# Side-chain replacements in a nanobody against a bacterial ABM domain-containing protein

The nanobody covers a surface of the ABM domain-containing protein where helices lie beside strands and a short loop. Methionines, a proline and a phenylalanine give this surface a nonpolar component, while acidic and basic side chains add charge.

Target sequence: MTYGCIVSMKTTPGSRDEVVAILLGAADGLPAAGCDAYVVGLADDDDVTIWVTEVWRSKEHHDASLELPEARAAMGKAMPLLTGEFTKQELAIAGGLGL

Starting nanobody: EVQLVESGGGLVQPGGSLTLSCAASGSIGRNNVMAWYRQAPGKKRELVAGILDDGTIAYADSVKGRFTISRDNAKNSVYLQMNSLRAEDTAVYYCAVIDLDDFEITHWGQGTLVTVSS

Folding the sequences together gives this model.
Amino acid sequence: MTYGCIVSMKTTPGSRDEVVAILLGAADGLPAAGCDAYVVGLADDDDVTIWVTEVWRSKEHHDASLELPEARAAMGKAMPLLTGEFTKQELAIAGGLGL
Amino acid sequence: EVQLVESGGGLVQPGGSLTLSCAASGSIGRNNVMAWYRQAPGKKRELVAGILDDGTIAYADSVKGRFTISRDNAKNSVYLQMNSLRAEDTAVYYCAVIDLDDFEITHWGQGTLVTVSS
Repeated sequence: MTYGCIVSMKTTPGSRDEVVAILLGAADGLPAAGCDAYVVGLADDDDVTIWVTEVWRSKEHHDASLELPEARAAMGKAMPLLTGEFTKQELAIAGGLGL
Repeated sequence: EVQLVESGGGLVQPGGSLTLSCAASGSIGRNNVMAWYRQAPGKKRELVAGILDDGTIAYADSVKGRFTISRDNAKNSVYLQMNSLRAEDTAVYYCAVIDLDDFEITHWGQGTLVTVSS
């Protein structure tokens, strides 16, 4: 089943652009891992919140991606810049334009 | 279900060293970070160091070169070797487990006080 999730995270003050760069820099390998969409957005009502929308071929592909060296390296770089405030909504993807 | 127990805090002189330990009371699984946070008086809690279950390490810039994090997955334990301690390192240090799937801190320890004073 096509799997989706929408994630929010908060950065320390002044760190949002750096975290966005880390996430986008790590995204190059995601298509080969079964990612169909990976969209990084900046909240328009503060300067610390990042939203990420993801679509994957399956939840198994998403879960396996967490073990990729590039994903883990990105987490190591981003983690000192994050507050630990985080939300996630999992989705069964019903379809969409661009998919 | 999982409890984190810190130990090793205390009073130390500037330039001294301490080792903090944290043990989880049960399985924390994989795809997680074990981390140390600290909170100094009047400041927000901040990450000090984290180590993923595969050994990937992150340090706050303020502690790089002075602190070393390590992890024993078989014991579900994380350690923080703190060298060259400074007065600004005075804080309550908290052990935490972070889920890599959603970056949520799923467990906090009770905290252990480190005081750096002459």

All structures and outcomes here are computed rather than measured, so every effect on binding is a prediction. Residues are numbered sequentially along each chain, without an antibody numbering scheme. Each design is made from, and compared with, the best one so far, called the reference, which is initially the starting nanobody.

## D53G

Asp53, in the binder's CDR2, forms a salt bridge with target Arg72. Replacing it with glycine gives a predicted loss, and the complex can no longer be modelled reliably. Glycine has no carboxylate to pair with the arginine and may also loosen the loop.

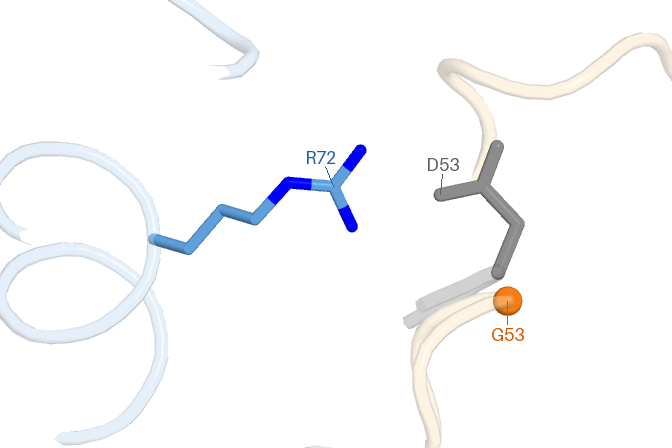
D53G beside target Arg72, with the old side chain in gray, the new in orange and target residues in blue, as in all the close-ups. The close-ups each come from a single predicted structure, whose polar contacts are dashed; the description keeps to bonds found in a majority of the models.

## L52P

The neighboring binder residue, Leu52, rests against target Arg72 and here becomes proline. The modelled interaction gets weaker, with no dependable placement of the nanobody. Proline probably cannot reproduce leucine's nonpolar contact, and its ring may distort the backbone.

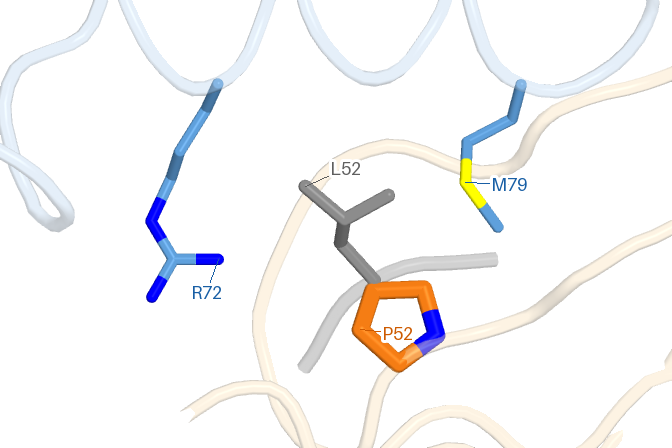
L52P with target Arg72 and Met79.

## F103L

Phe103, in the binder's CDR3, contacts target Met75 and Phe86. With leucine in its place, the prediction is about the same, and the reference stands. Leu103 keeps only the Phe86 contact, and binder Asp101 loses its salt bridge to target Lys88. A smaller hydrophobic side chain appears adequate in this setting.

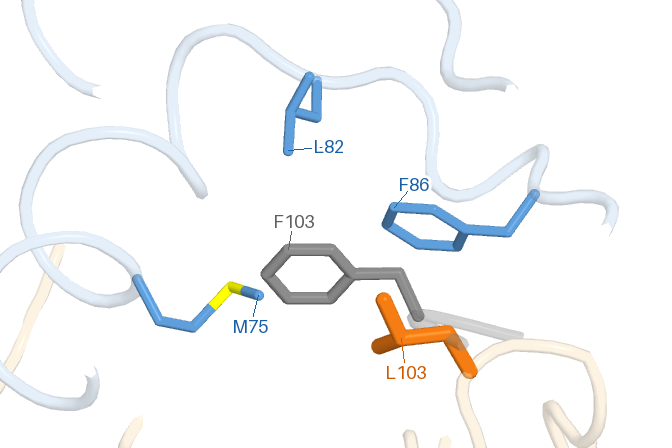
F103L with target Met75, Leu82 and Phe86.

## L52H

Histidine replaces binder Leu52, which lies against target Arg72. The design comes out behind in the prediction and yields no trustworthy binding geometry. Together with the proline result, this suggests that a flexible aliphatic side chain suits the arginine's hydrocarbon stem better than either ring does.

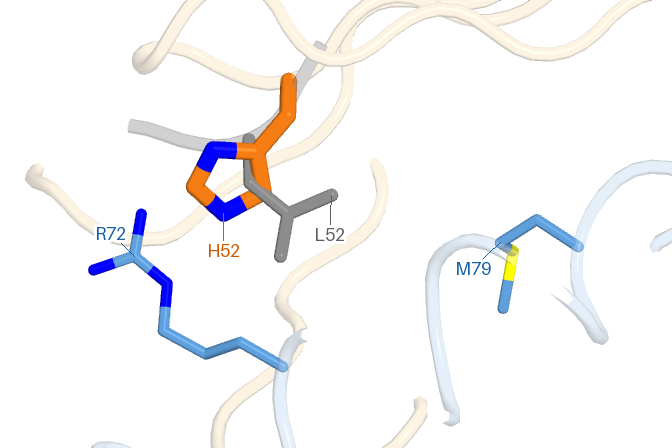
L52H with target Arg72 and Met79.

## D102Y

Binder Asp102, in CDR3, touches target Phe86 and Lys88 and is exchanged for tyrosine. Predicted binding is essentially unchanged, so the replacement is not kept. Tyr102 meets target Lys59 and Glu90 instead, and binder Phe103 reaches target Val7 and Met9. These additions may be offset by binder Asp101 giving up its contact with target Leu66 and its salt bridge to Lys88.

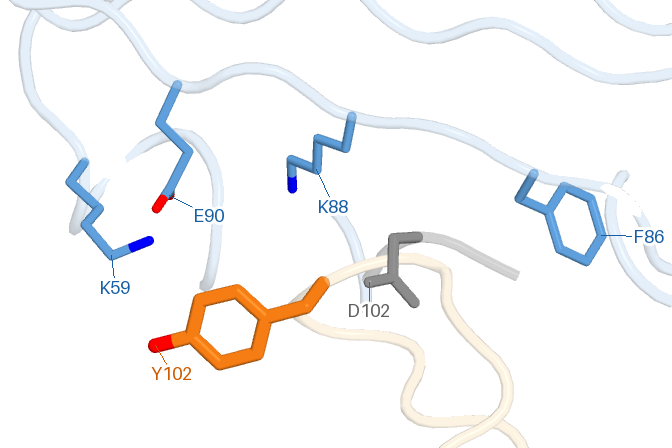
D102Y with target Lys59, Phe86, Lys88 and Glu90.

## Y59W

Tyr59, in the binder's CDR2, only grazes target Pro80. Tryptophan is computed to be neutral here and is not retained. The larger ring remains just as peripheral, which probably explains the tolerance. Elsewhere, binder Asp101 gains a hydrogen bond to target His62 and binder Asp102 a salt bridge to target Lys88, without evident benefit.

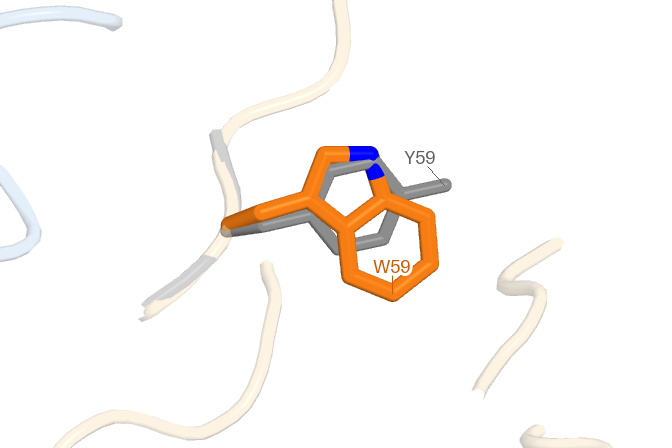
Y59W, with no target residue near enough to be drawn.

## D102I

Isoleucine replaces binder Asp102 next to target Phe86 and Lys88. The design comes out level in the prediction, leaving the reference in place. Ile102 hardly reaches Lys88, while binder Phe103 and Ile105 pick up target Val7 and Gly84, respectively. Binder Asp101 again loses its interactions with target Leu66 and Lys88, so the changes may cancel.

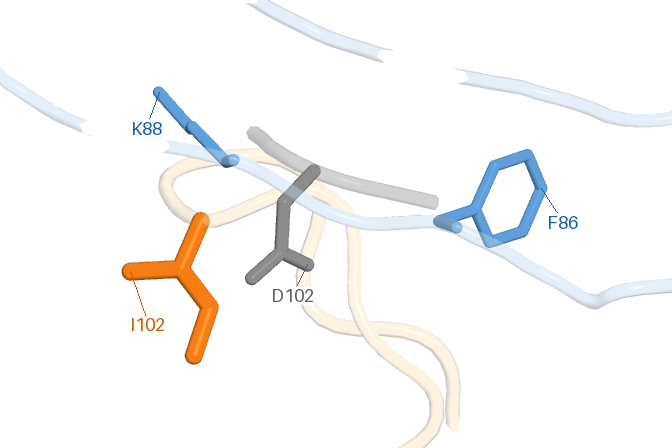
D102I with target Phe86 and Lys88.

## D101T

Binder Asp101 contacts target Leu66 and forms a salt bridge with Lys88, but also sits near the target's like-charged Asp63 and Glu90. Threonine leaves the modelled interaction about as strong and is not adopted. Thr101 keeps the Leu66 contact and makes a backbone hydrogen bond with Lys88. Relief from repulsion plausibly balances the missing salt bridge.

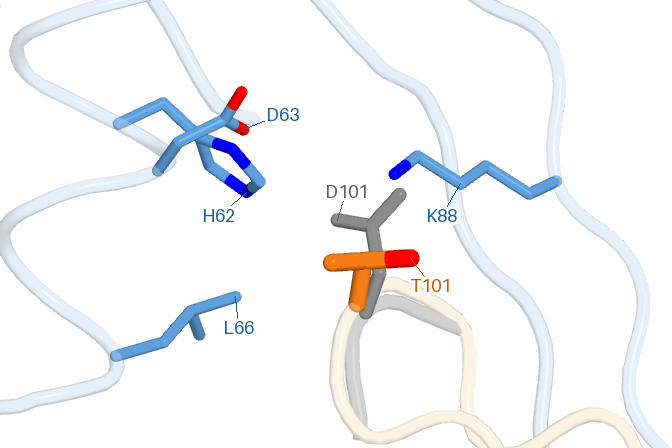
D101T with target His62, Asp63, Leu66 and Lys88.

## D102R

Binder Asp102, lying against target Phe86 and Lys88, becomes arginine. The result is a predicted gain, and this design becomes the reference.

Arg102 itself only brushes Lys88. Binder Phe103 trades target Met75 for Val7 and Met9, binder Leu52 takes up Met75, and binder Asp101 loses its salt bridge to Lys88. Tyrosine also removes the negative charge and brings Phe103 to Val7 and Met9, with no predicted gain, so those changes seem insufficient. Arginine's positive charge may help near the target's acidic Asp63 and Glu90, although no direct contact establishes this.

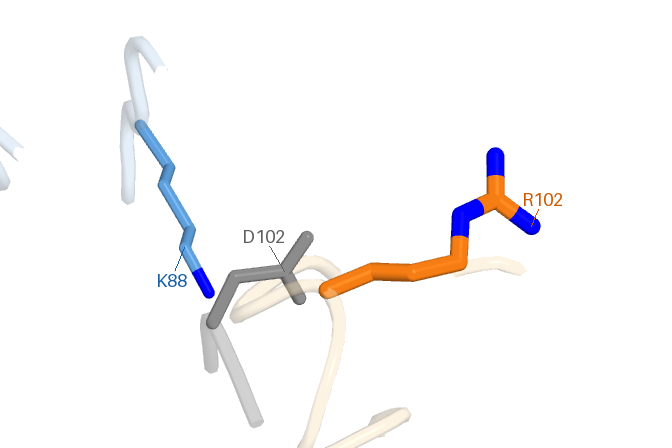
D102R with target Lys88, the old binder laid onto the new pose.

## D53E

Glutamate replaces binder Asp53, a salt-bridge partner of target Arg72. The predicted loss is large, and no reliable arrangement of the complex emerges. Since the charge is preserved, geometry is the likely cause. With glycine also disfavored, the position seems to need a carboxylate at aspartate's shorter reach.

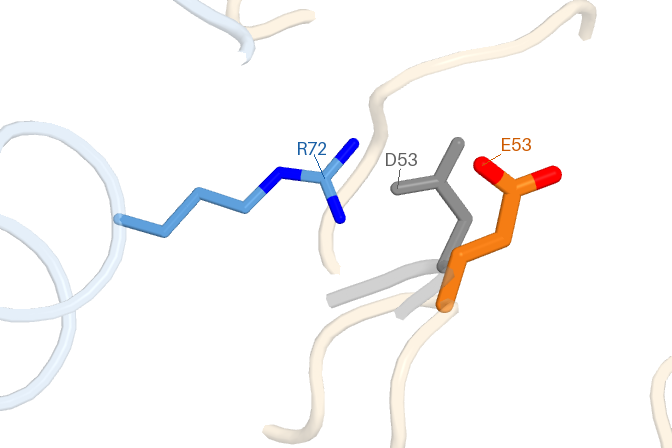
D53E with target Arg72.

## F103N

Binder Phe103 now lies against target Val7, Met9, Phe86 and Lys88. Asparagine here is computed to be strongly unfavorable, leaving the nanobody's position uncertain. A small polar amide is presumably a poor substitute for a ring covering this largely nonpolar patch of the strands.

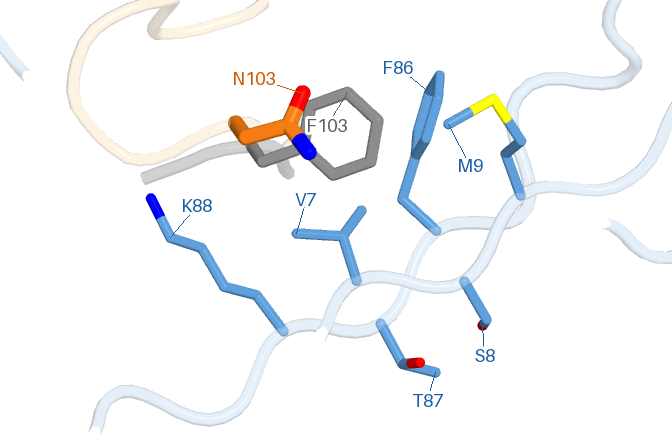
F103N with target Val7, Ser8, Met9, Phe86, Thr87 and Lys88.

## I57L

Ile57, in the binder's CDR2, makes glancing contact with target Gly76 and is changed to leucine. The modelled interaction gets stronger, and I57L joins D102R in the reference. Leu57 still only skims Gly76, but binder Ile98 now meets target Met79. The different branching may subtly adjust how the nanobody sits; the local contact does not explain the gain.

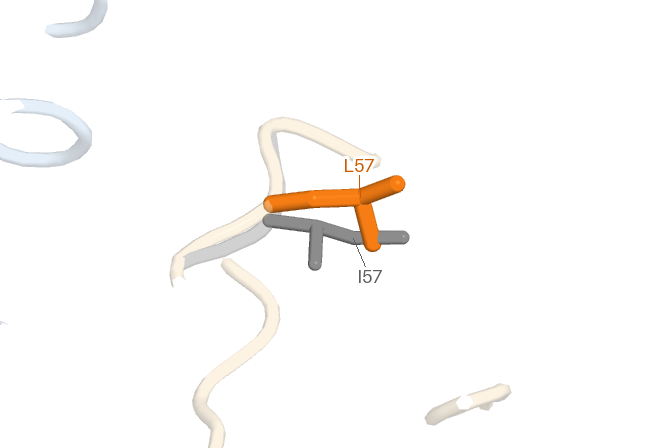
I57L, with no target residue near enough to be drawn.

## R30I

Arg30, in the binder's CDR1, forms a salt bridge with target Glu67. Isoleucine makes little difference to the prediction and is not carried forward. Ile30 scarcely contacts Glu67, while binder Asp101 gains contact with target Leu66. Either the salt bridge contributes little or the added contact compensates.

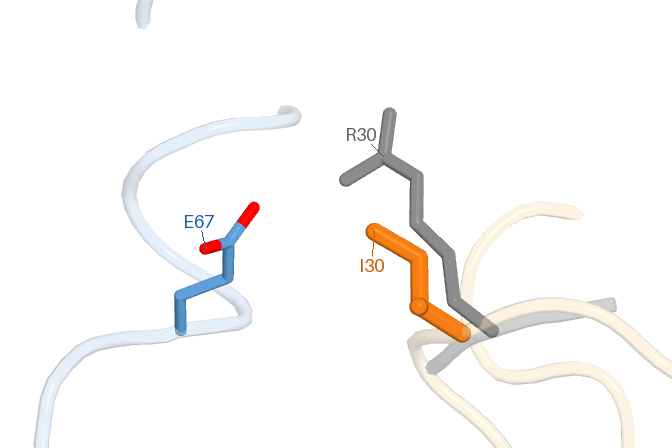
R30I with target Glu67.

## V33Y

Binder Val33, also in CDR1, sits against target Met79. With tyrosine there, the design comes out far behind in the prediction. Tyr33 still contacts Met79, but binder Arg30 loses its salt bridge to target Glu67, and binder Phe103 parts from target Lys88. Such dispersed losses suggest that the bulky ring displaces the nanobody.

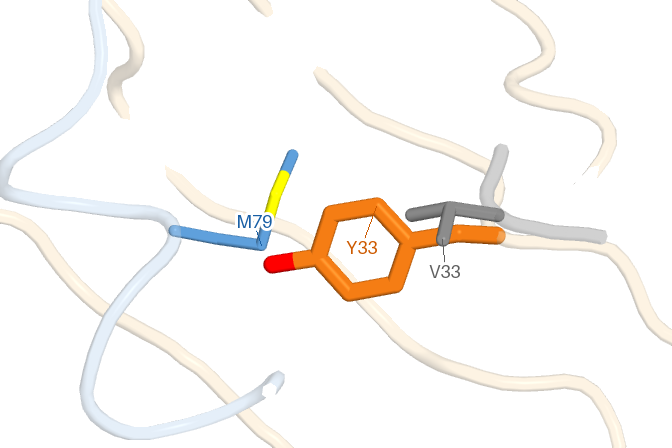
V33Y with target Met79.

## I98T

Ile98, in the binder's CDR3, contacts target Met79 and is replaced by threonine. The modelled interaction weakens. Thr98 holds no consistent contact with the target, probably because a shorter, more polar side chain is less suited to the methionine.

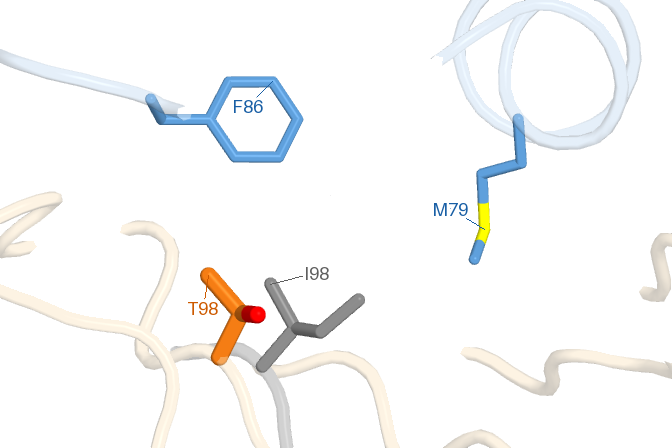
I98T with target Met79 and Phe86.

## L57F

Phenylalanine replaces binder Leu57, which lightly touches target Gly76. A large predicted loss follows. Phe57 finds no stable partner on the target, binder Ile98 leaves target Met79, and binder Asp101 is no longer close to target Asp63. That last change should ease repulsion, so it more likely signals a shifted interface than causes the loss.

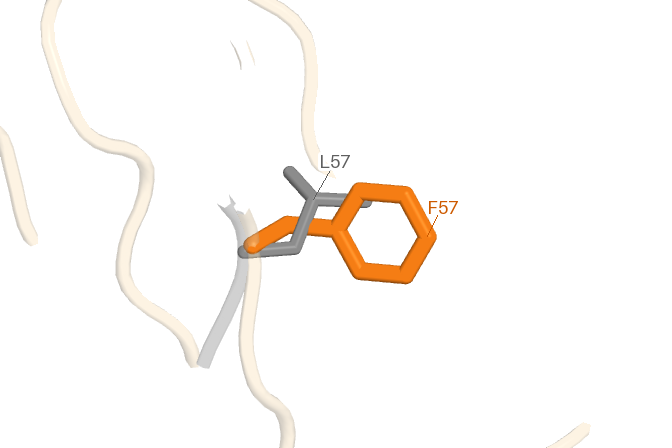
L57F, with no target residue near enough to be drawn.

## F103L with I57L and D102R

Leucine again replaces binder Phe103, which in this reference contacts target Val7, Met9, Phe86 and Lys88. This time the replacement is computed to be unfavorable. Leu103 retains only Val7 and Phe86, while binder Ile98 and Ile105 lose target Met79 and Gly84, respectively. The same replacement is neutral in the starting nanobody, suggesting that the full ring matters more once it lies across the strands.

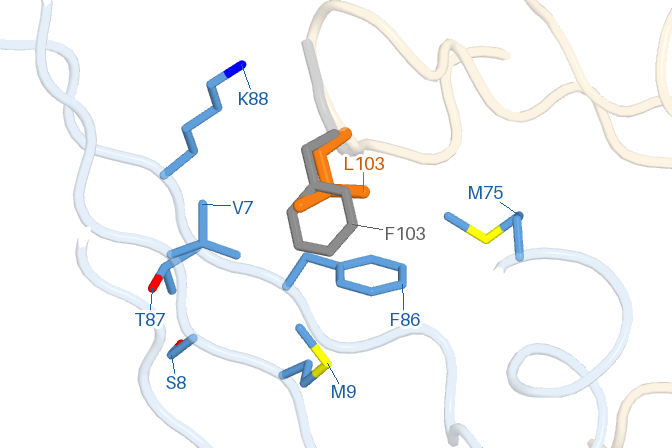
F103L with target residues including Val7, Met9, Met75, Phe86 and Lys88.

## N31L

Asn31, in the binder's CDR1, hydrogen-bonds to target Arg72 and becomes leucine. The design comes out ahead in the prediction and is the new reference. Leu31 settles against target Leu66 and Glu67, while binder Ile98 loses target Met79. Nonpolar packing on the helix apparently outweighs both that loss and the hydrogen bond.

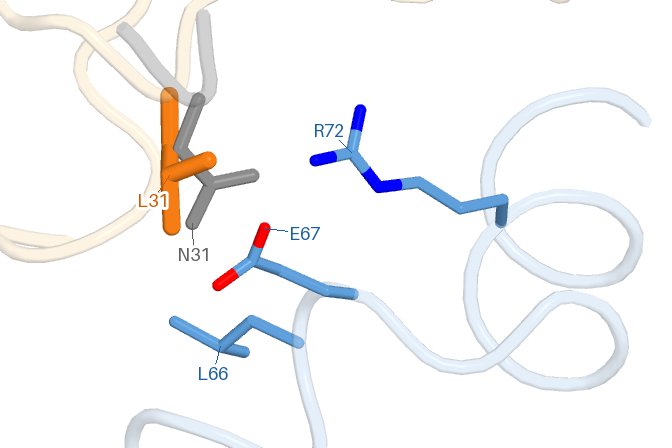
N31L with target Leu66, Glu67 and Arg72.

## L57Y

Binder Leu57, in marginal contact with target Gly76, is exchanged for tyrosine. The modelled interaction gets much weaker. Like phenylalanine, Tyr57 makes no lasting contact with the target. The shared outcome points to aromatic bulk rather than the hydroxyl, though the contacts reveal no specific cause.

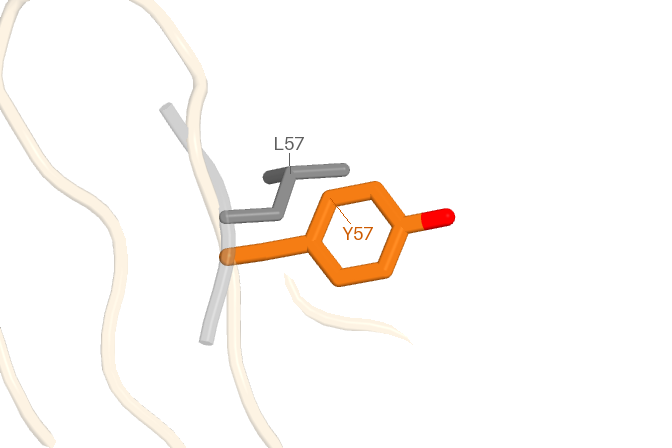
L57Y, with no target residue near enough to be drawn.

## N31L, I57L and D102R together

The best design overall carries N31L, I57L and D102R. It comes out far ahead of the starting nanobody in the prediction, and its interface is modelled with confidence.

Its sequence: EVQLVESGGGLVQPGGSLTLSCAASGSIGRLNVMAWYRQAPGKKRELVAGILDDGTLAYADSVKGRFTISRDNAKNSVYLQMNSLRAEDTAVYYCAVIDLDRFEITHWGQGTLVTVSS

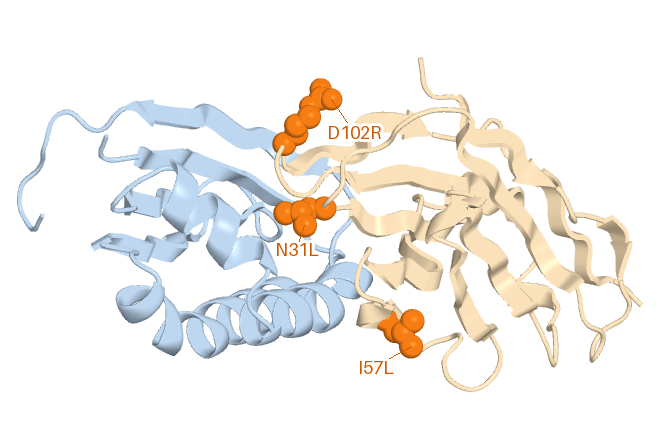
The whole final complex, with the target in pale blue, the binder in pale orange and side chains that differ from the start as orange spheres.

## What this target asks of a binder

On the helices, the predictions favor charge pairing surrounded by aliphatic packing. Binder Asp53 and Asp54 form salt bridges with target Arg72, and binder Leu52 lies against Arg72 and Met75. Leucine at binder position 31 covers target Leu66 and Glu67. Target Met79 is met by binder Val33, Ala58 and framework Leu47, and target Met75 also by binder Leu100. Binder positions 47, 54, 58 and 100 are never varied, so their roles rest on modelled contacts alone.

On the strands, the predictions favor phenylalanine at binder position 103, spanning target Val7, Met9, Phe86 and Lys88. They also prefer arginine at binder position 102 and leucine at 57, although neither makes much direct contact. Binder positions 30, 59 and 101 each tolerate the replacement examined.

In the binder, the predictions argue against removing or lengthening the Asp53 side chain, placing proline or histidine at 52, and putting aromatic rings at 33 or 57. They likewise disfavor small polar residues at 98 or 103, and even leucine at 103 once the ring there spans the strands.